Interviewer: How does an antibody grip a surface where lysines, arginines and histidines mingle with glutamates? Burying such groups strips away their water, so they need well-placed partners. That is the problem at this largely helical site on a BrnT family toxin from a Chloroflexota bacterium.

The target is: MSRYDWDQEKARVNLAKHGVSFEDAETVPGSGLARWAPDPLGHNDSARFVITGYSARGVLLVVVTSEHGPRPRIISARRATKREQHAYEARP

The starting antibody Fv is: VH: QVQLQQSGAEVMKPGASVKISCKGTGYTFEHSVMEWVKQRPGHGLERIGEIDMYTGVLNYNEKFRGKATFTADKSSKTAYMQLSSLTSEDSAVYYCAREDEQDNAMDYWGQGTSVTVSS VL: DVLMTQTPLSLPVSLGDQASISCRSSQSLLRKSGNIYLEWYLQKPGQSPKLLIYKVSNRASGVPDRFSGSGSGTDFTLKISRVEAEDLGVYYCFQDSPNSATFGGGTKLEIK

A model of the two together, with the target as the first chain:
């Protein structure tokens, strides 16, 4: 069952731009090894987070969420960079 | 279509500084990583470092720390590399290359910028 | 730093031959995730480098299937099953690790 909301047009744009579906991205925040950090670009939304973790399809993703409102929303999702992969893999 | 367009060739004197530009079009520049690579004749390819446009984080090969400085202008979609205190060892072709989101590798490269340091 | 040693330095071939290029790292490239960030690039005469292989064995978009990569740990190989004229140039391996990202010295593939 989906735990995240999103704008369908943003999902379509994200898929075209990054090749990542929000359906795959929503599997990241609940993973036991996901890393949460405040979004550096979230100037108008202090509960906006960047979440790095493996999706259910085994892809390391960077997912931006907004935690305001009755349900969290996915704002964007992309594959992790090599530097981000190294940082993720260096965790204890 | 992804394109990386670099600035033109430079002939410089020892001790000077040079700034090379790399304009990226056809993709989301501001959410990307730009790599910089040096190629001296007879020495092959040498990675200088990278700039992450999203986070602003810089990563330098230690050999180039203090020699190379990365900056970017997101509004013009242009990354820059400045080389300081030029010597003949800095005479090379310099490439920019983007890191592809799908492959996480340098899939598009600029045409190269030749820097010649002459005494 | 992780040193990458390519052999041979020069590889003369006839068109249609199989070619094999070796790349060895000074330490294991295996990450605890199971990933190995090892890539192969071709630089044709007068051109910028072009990505061939990423993560040891995955062909980049548009790369013919006559190119294959393999290896593990410290030993990696690029094979070209049937060399064509457009395959000539210098091949570089590249590794990316947390504190080091380095190219091999290059292998020039050329006609006998």
């Amino acid at each position: 069952m989906s735990r995240y909301d999103w704008d369908q047009e943003k999902a379509r744009v994200n898929l075209a731009k990054h090749g990542v579906s929000f359906e795959d991205a929503e599997t990241v925040p609940g993973s036991g090894l996901a890393r949460w950090a405040p979004d550096p670009l979230g100037h108008n939304d202090s509960a906006r987070f960047v979440i790095t973790g493996y999706s259910a399809r085994g892809v390391l993703l960077v997912v931006v969420t907004s935690e305001h409102g009755p349900r969290p929303r996915i704002i964007s999702a992309r594959r992790a960079t090599k530097r981000e992969q190294h940082a993720y893999e260096a965790r204890p | 279509q992804v394109q990386l367009q670099q600035s033109g060739a430079e002939v410089m004197k020892p001790g000077a500084s040079v700034k090379i530009s790399c304009k990226g079009t056809g993709y989301t520049f501001e959410h990307s990583v730009m790599e910089w690579v040096k190629q001296r004749p007879g020495h092959g390819l040498e990675r200088i470092g990278e700039i992450d446009m999203y986070t602003g984080v810089l990563n330098y090969n230690e050999k180039f720390r203090g020699k190379a400085t990365f900056t970017a202008d997101k509004s013009s979609k242009t990354a820059y590399m400045q080389l300081s205190s030029l010597t003949s060892e800095d005479s090379a072709v310099y490439y920019c290359a983007r890191e592809d989101e799908q492959d996480n590798a340098m899939d598009y490269w600029g045409q190269g910028t030749s820097v010649t340091v002459s005494s | 730093d992780v040193l990458m040693t390519q052999t041979p330095l020069s590889l003369p071939v006839s068109l249609g031959d199989q070619a094999s290029i070796s790349c060895r790292s000074s330490q294991s490239l295996l990450r605890k995730s199971g990933n190995i960030y090892l890539e192969w690039y071709l630089q044709k005469p007068g051109q910028s480098p072009k990505l061939l292989i990423y993560k040891v064995s995955n062909r980049a978009s548009g790369v013919p299937d006559r190119f294959s990569g393999s290896g593990s740990g410290t030993d990696f190989t690029l094979k070209i099953s049937r060399v064509e004229a457009e395959d000539l140039g210098v091949y570089y391996c590249f590794q990316d690790s947390p504190n080091s990202a380095t190219f091999g010295g290059g292998t020039k593939l050329e006609i006998k």

Designer: Every structure and binding effect we discuss is computed, and none is measured. H: and L: mark the binder's heavy and light chains, and target residues have no prefix. Numbering runs sequentially along each chain, with no antibody scheme.

Interviewer: Does H:Glu99Asp + H:Gln102Asp + L:Ser33Asn disrupt association with the target?

Designer: Yes, predicted association is badly disrupted, and no reliable pose emerges. In the parent sequence, our best so far, H:Glu99 in CDR-H3 hydrogen-bonds to the Lys82 backbone, L:Ser33 hydrogen-bonds to Glu89, and H:Gln102 only grazes the target. A shorter aspartate may not reach that backbone, though any of the swaps could contribute.

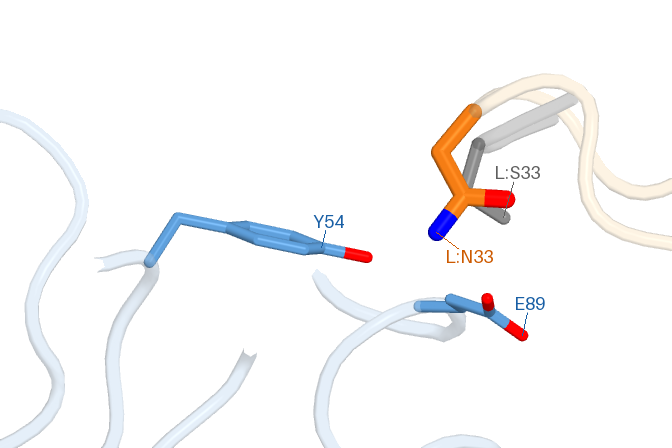
L:Ser33Asn is overlaid on the parent pose near target Tyr54 and Glu89, with the old side chain gray, the new one orange and target residues blue. Dashes in these pictures mark polar contacts in a single prediction; the discussion ignores those that don't recur across predictions.

Interviewer: Does H:His31Asp + L:Ser97Thr hurt binding?

Designer: No, it is predicted to help. H:His31 in CDR-H1 merely brushes His18 and Leu41, whereas the aspartate forms a salt bridge with Lys17. L:Thr97, like the serine, hardly meets Arg83 and His86. The new charge pair probably explains the gain, even though H:Tyr54 loses a hydrogen bond to Asp39 and L:Ser33 loses its packing against Glu89. Both swaps enter the parent sequence.

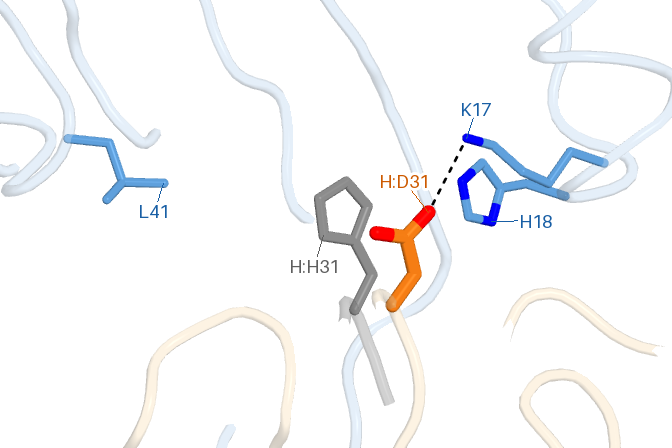
H:His31Asp is shown with target Lys17, His18 and Leu41.

Interviewer: What does H:Asp52Tyr + L:Thr97Val + L:Pro98Lys do to binding?

Designer: It greatly weakens predicted binding, leaving the pose uncertain. In the parent sequence, H:Asp52 lies near Glu84, L:Thr97 is peripheral, and L:Pro98 rests against His86. Tyrosine may be too bulky, or replacing the rigid proline may loosen CDR-L3 while adding positive charge near Arg83.

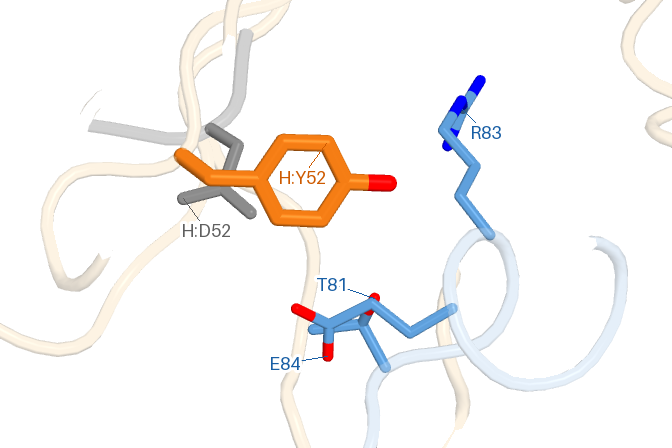
H:Asp52Tyr is shown with target Thr81, Arg83 and Glu84.

Interviewer: Does H:Val33Tyr + L:Arg31His + L:Asp96Asn disrupt association?

Designer: Yes, severely in the prediction, which offers no dependable complex. Beforehand, H:Val33 sits against Thr81, L:Arg31 pairs with Glu89, and L:Asp96 forms salt bridges with Lys82 and Arg83. A mostly neutral histidine and an uncharged asparagine would presumably give up that charge pairing.

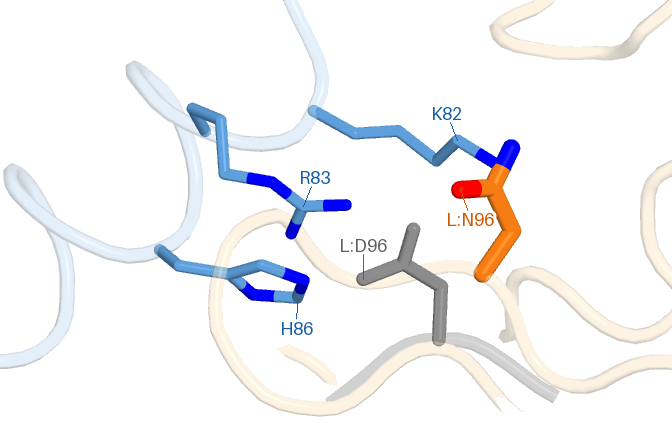
L:Asp96Asn is overlaid on the parent pose near target Lys82, Arg83 and His86.

Interviewer: Does H:Glu99Asp + L:Pro98Tyr hurt binding?

Designer: Yes, predicted binding suffers greatly, and the binder cannot be placed reliably. The variant shortens the side chain that reaches the Lys82 backbone and replaces the compact proline at His86 with a large ring. Either could be responsible.

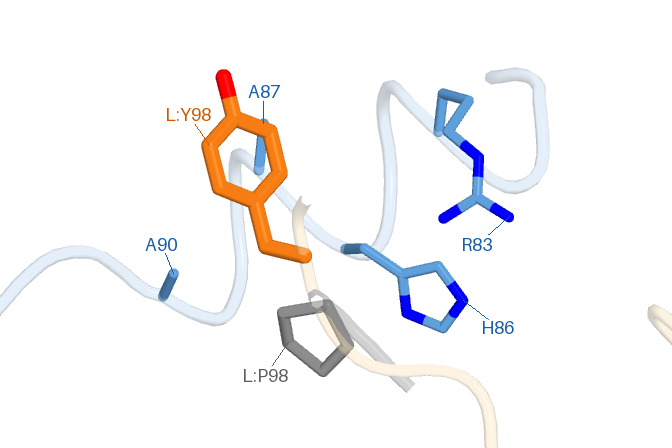
L:Pro98Tyr is shown with target Arg83, His86, Ala87 and Ala90.

Interviewer: What does L:Ser33Thr + L:Tyr37Lys do?

Designer: It sharply weakens modelled binding, with no trustworthy pose. L:Tyr37 in CDR-L1 normally lies against Lys82, Gln85 and His86 and hydrogen-bonds to Gln85. Lysine lacks that broad face and may repel Lys82. Threonine keeps a hydroxyl for Glu89, but its branching might interfere.

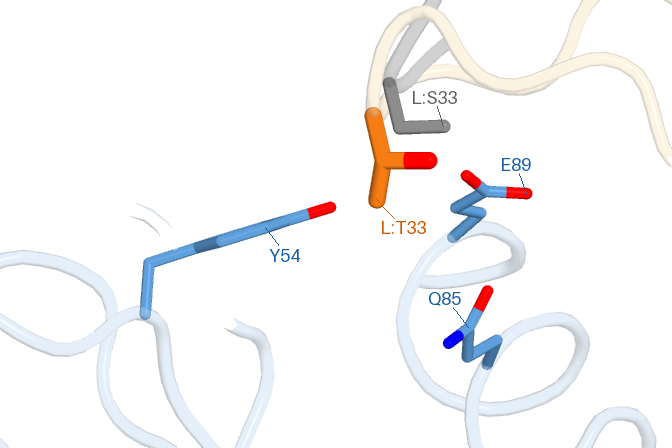
L:Ser33Thr is overlaid on the parent pose near target Tyr54, Gln85 and Glu89.

Interviewer: Does L:Ser33Thr + L:Phe94Tyr + L:Thr97Ala disrupt association?

Designer: Yes, computed association is much poorer, and the pose is unresolved. L:Ser33 hydrogen-bonds to Glu89, while L:Phe94 and L:Thr97 scarcely reach the target. Those contacts don't readily explain so large a loss from such modest swaps.

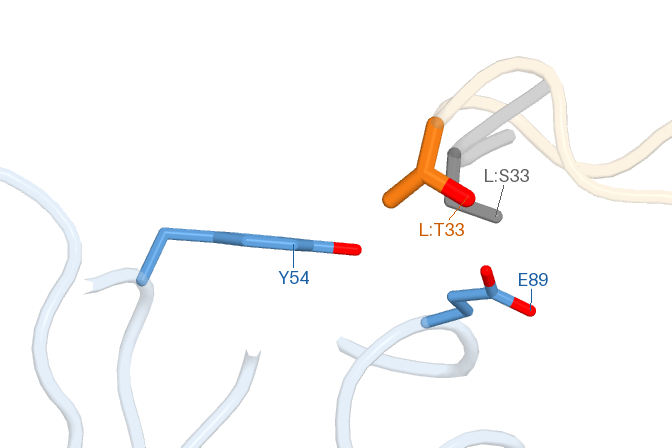
L:Ser33Thr is overlaid on the parent pose near target Tyr54 and Glu89.

Interviewer: Does H:Asp31Glu + L:Tyr37Ala + L:Asp96Glu hurt binding?

Designer: Yes, it is expected to hurt badly, and no convincing complex appears. The acids facing Lys17, Lys82 and Arg83 keep their charge but lengthen, while alanine removes the ring lying along the target helix. Lost packing is a plausible cause, as is altered reach.

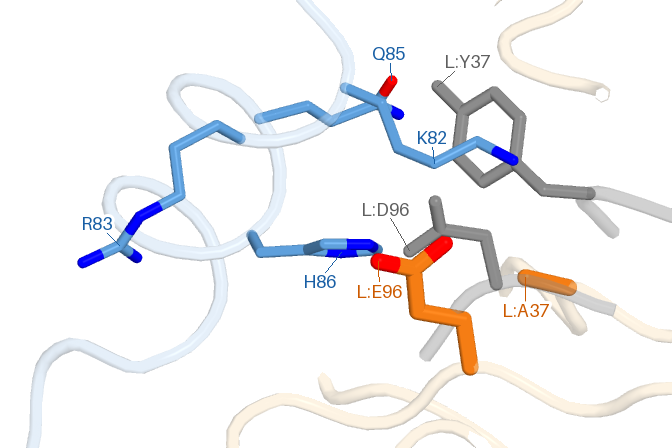
L:Asp96Glu + L:Tyr37Ala is shown with target Lys82, Arg83, Gln85 and His86.

Interviewer: What does H:Asp31Gln + H:Asn104Trp + L:Glu39Tyr do to binding?

Designer: It weakens predicted binding drastically, leaving no clear pose. The acids that pair with Lys17 and Lys82, H:Asp31 and L:Glu39, are gone. H:Asn104 also fits against Lys82 and hydrogen-bonds to the Ala80 backbone, where tryptophan may lack room.

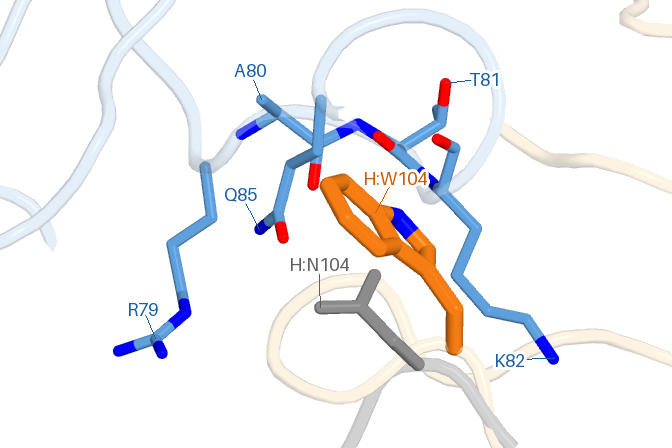
H:Asn104Trp is overlaid on the parent pose near target Arg79, Ala80, Thr81, Lys82 and Gln85.

Interviewer: Does H:Glu99Arg + H:Gln102Asp + L:Pro98His disrupt association?

Designer: Yes, modelled association is heavily disrupted, with no settled placement. Arginine reverses the charge of a residue that touches Lys82, so repulsion seems likely. The proline against His86 and the peripheral H:Gln102 change too, so the cause isn't isolated.

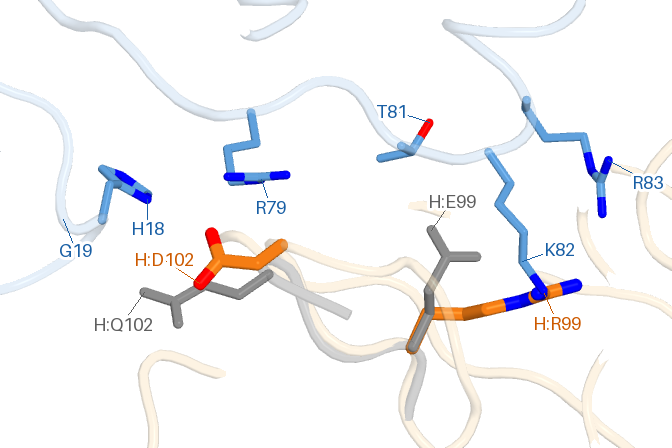
H:Glu99Arg + H:Gln102Asp is overlaid on the parent pose near target His18, Arg79, Lys82 and Arg83.

Interviewer: Does H:Asp31His + H:Glu99Leu hurt binding?

Designer: Yes, predicted binding falls steeply, and the pose is unreliable. Histidine removes the acid paired with Lys17, and leucine's side chain cannot hydrogen-bond to the Lys82 backbone. Since the starting design docks with H:His31, I suspect leucine matters more.

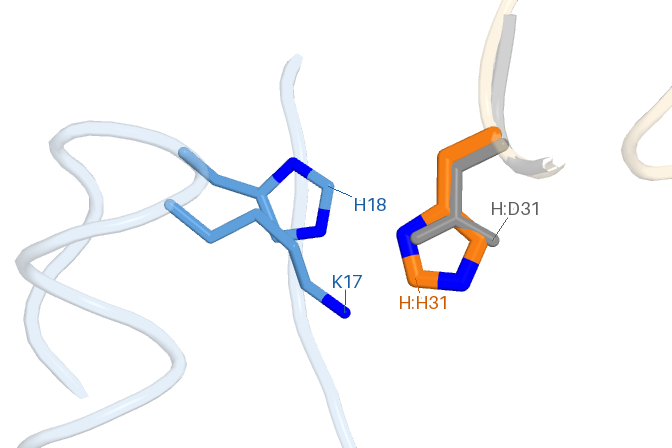
H:Asp31His is overlaid on the parent pose near target Lys17 and His18.

Interviewer: What does H:Asp31Ser + L:Arg31Tyr do?

Designer: It greatly weakens computed binding. The salt bridges to Lys17 and Glu89 disappear, and serine finds no lasting contact. Tyrosine hydrogen-bonds to His86 and lies against His86, Glu89 and Ala90. The binder shifts, pairing H:Glu99 with the Lys82 charge but pulling H:Thr28 off Lys17 and H:Val33 off Thr81. The new contacts apparently cannot repay the losses.

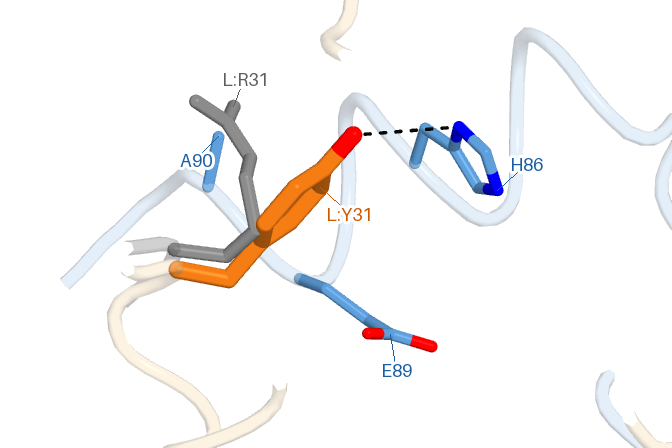
L:Arg31Tyr is shown with target His86, Glu89 and Ala90, with the old binder overlaid on the new pose.

Interviewer: Does H:Asp52Asn + H:Tyr54Gln + H:Gln102Ile disrupt association?

Designer: No, predicted association is promoted. In CDR-H2, asparagine removes a negative charge close to Glu84, and H:Gln54 trades tyrosine's contact with Leu41 for packing and a hydrogen bond with Arg78. H:Ile102 only skims Arg79. Elsewhere, H:Asp31 settles against His18, and L:Tyr37 loses its hydrogen bond to Gln85. Reduced repulsion and the Arg78 contact plausibly help, but their shares are unknown. All three swaps join the parent sequence.

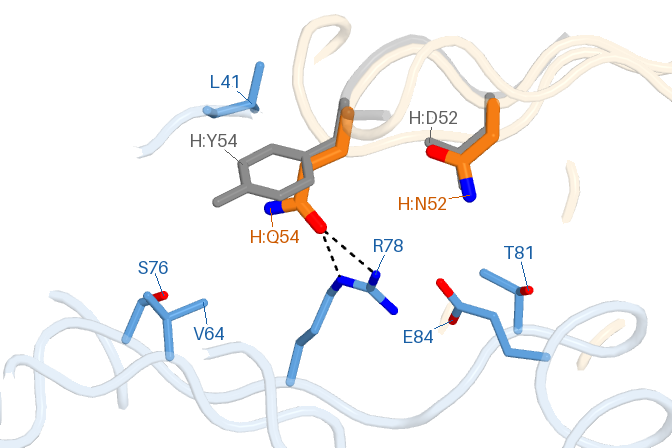
H:Tyr54Gln + H:Asp52Asn is shown with target residues including Leu41, Arg78, Thr81 and Glu84.

Interviewer: Does L:Lys32Phe + L:Tyr37Ser + L:Asp96Glu hurt binding?

Designer: Yes, modelled binding is far weaker. Phenylalanine loses the lysine's hold on Glu89, and serine just brushes Lys82 where tyrosine spans Lys82, Gln85 and His86. L:Glu96 keeps the salt bridges, though not the His86 hydrogen bond, and the neighboring backbone gains hydrogen bonds to Arg83. That points tentatively to the CDR-L1 losses.

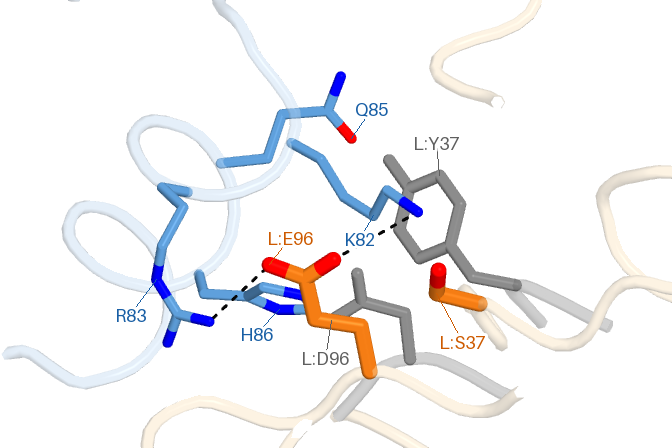
L:Asp96Glu + L:Tyr37Ser is shown with target Lys82, Arg83, Gln85 and His86.

Interviewer: What does L:Asn35Asp + L:Pro98Phe + L:Ala101Ser do to binding?

Designer: It weakens predicted binding. L:Asp35 stays marginal at Gln85, L:Ser101 loses a faint touch on Arg83, and phenylalanine extends the His86 contact to Ala90. L:Arg31 and L:Tyr37 even gain hydrogen bonds, so the contacts don't explain the decline. The parent sequence stays.

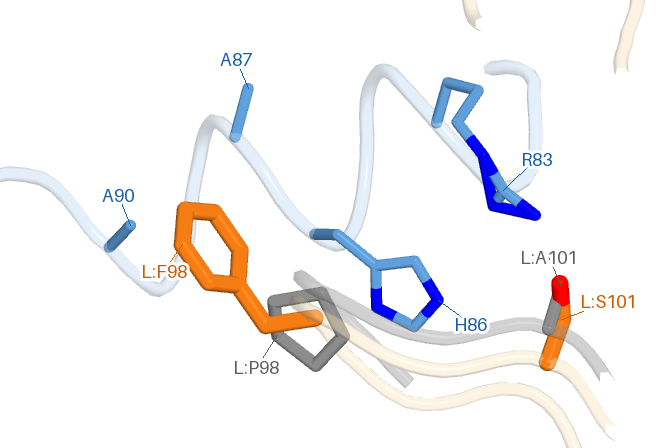
L:Pro98Phe + L:Ala101Ser is shown with target Arg83, His86, Ala87 and Ala90.

Interviewer: Which design comes out best overall?

Designer: The one carrying H:His31Asp + H:Asp52Asn + H:Tyr54Gln + H:Gln102Ile + L:Ser97Thr. It is predicted to bind far better than the start, with moderate confidence in the interface.

Its sequence is: VH: QVQLQQSGAEVMKPGASVKISCKGTGYTFEDSVMEWVKQRPGHGLERIGEINMQTGVLNYNEKFRGKATFTADKSSKTAYMQLSSLTSEDSAVYYCAREDEIDNAMDYWGQGTSVTVSS VL: DVLMTQTPLSLPVSLGDQASISCRSSQSLLRKSGNIYLEWYLQKPGQSPKLLIYKVSNRASGVPDRFSGSGSGTDFTLKISRVEAEDLGVYYCFQDTPNSATFGGGTKLEIK

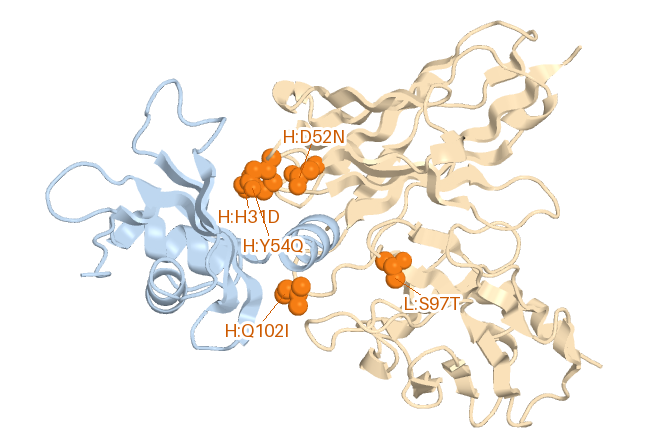
The whole complex shows the target in pale blue, the binder in pale orange and side chains that differ from the start as orange spheres.

Interviewer: What does this target want from a binder?

Designer: The predictions favor acids facing its positive charges: H:Asp31 at Lys17, L:Glu39 at Lys82, and L:Asp96 at Lys82 and Arg83. Lys82 looks central, also held by the long H:Glu99 and the compact, polar H:Asn104. Near the target's glutamates, the preference turns to neutral H:Asn52 beside Glu84, and to basic L:Arg31 and L:Lys32 with the small hydroxyl of L:Ser33 at Glu89. H:Gln54 offers Arg78 an amide, while aromatic L:Tyr37 and compact L:Pro98 and H:Val33 supply packing.

Because the swaps come in groups, these individual preferences remain inferences. The predictions disfavor variants that remove salt bridges, put positive charge or extra bulk beside Lys82, shorten H:Glu99, or give up the rings of L:Tyr37 and L:Pro98.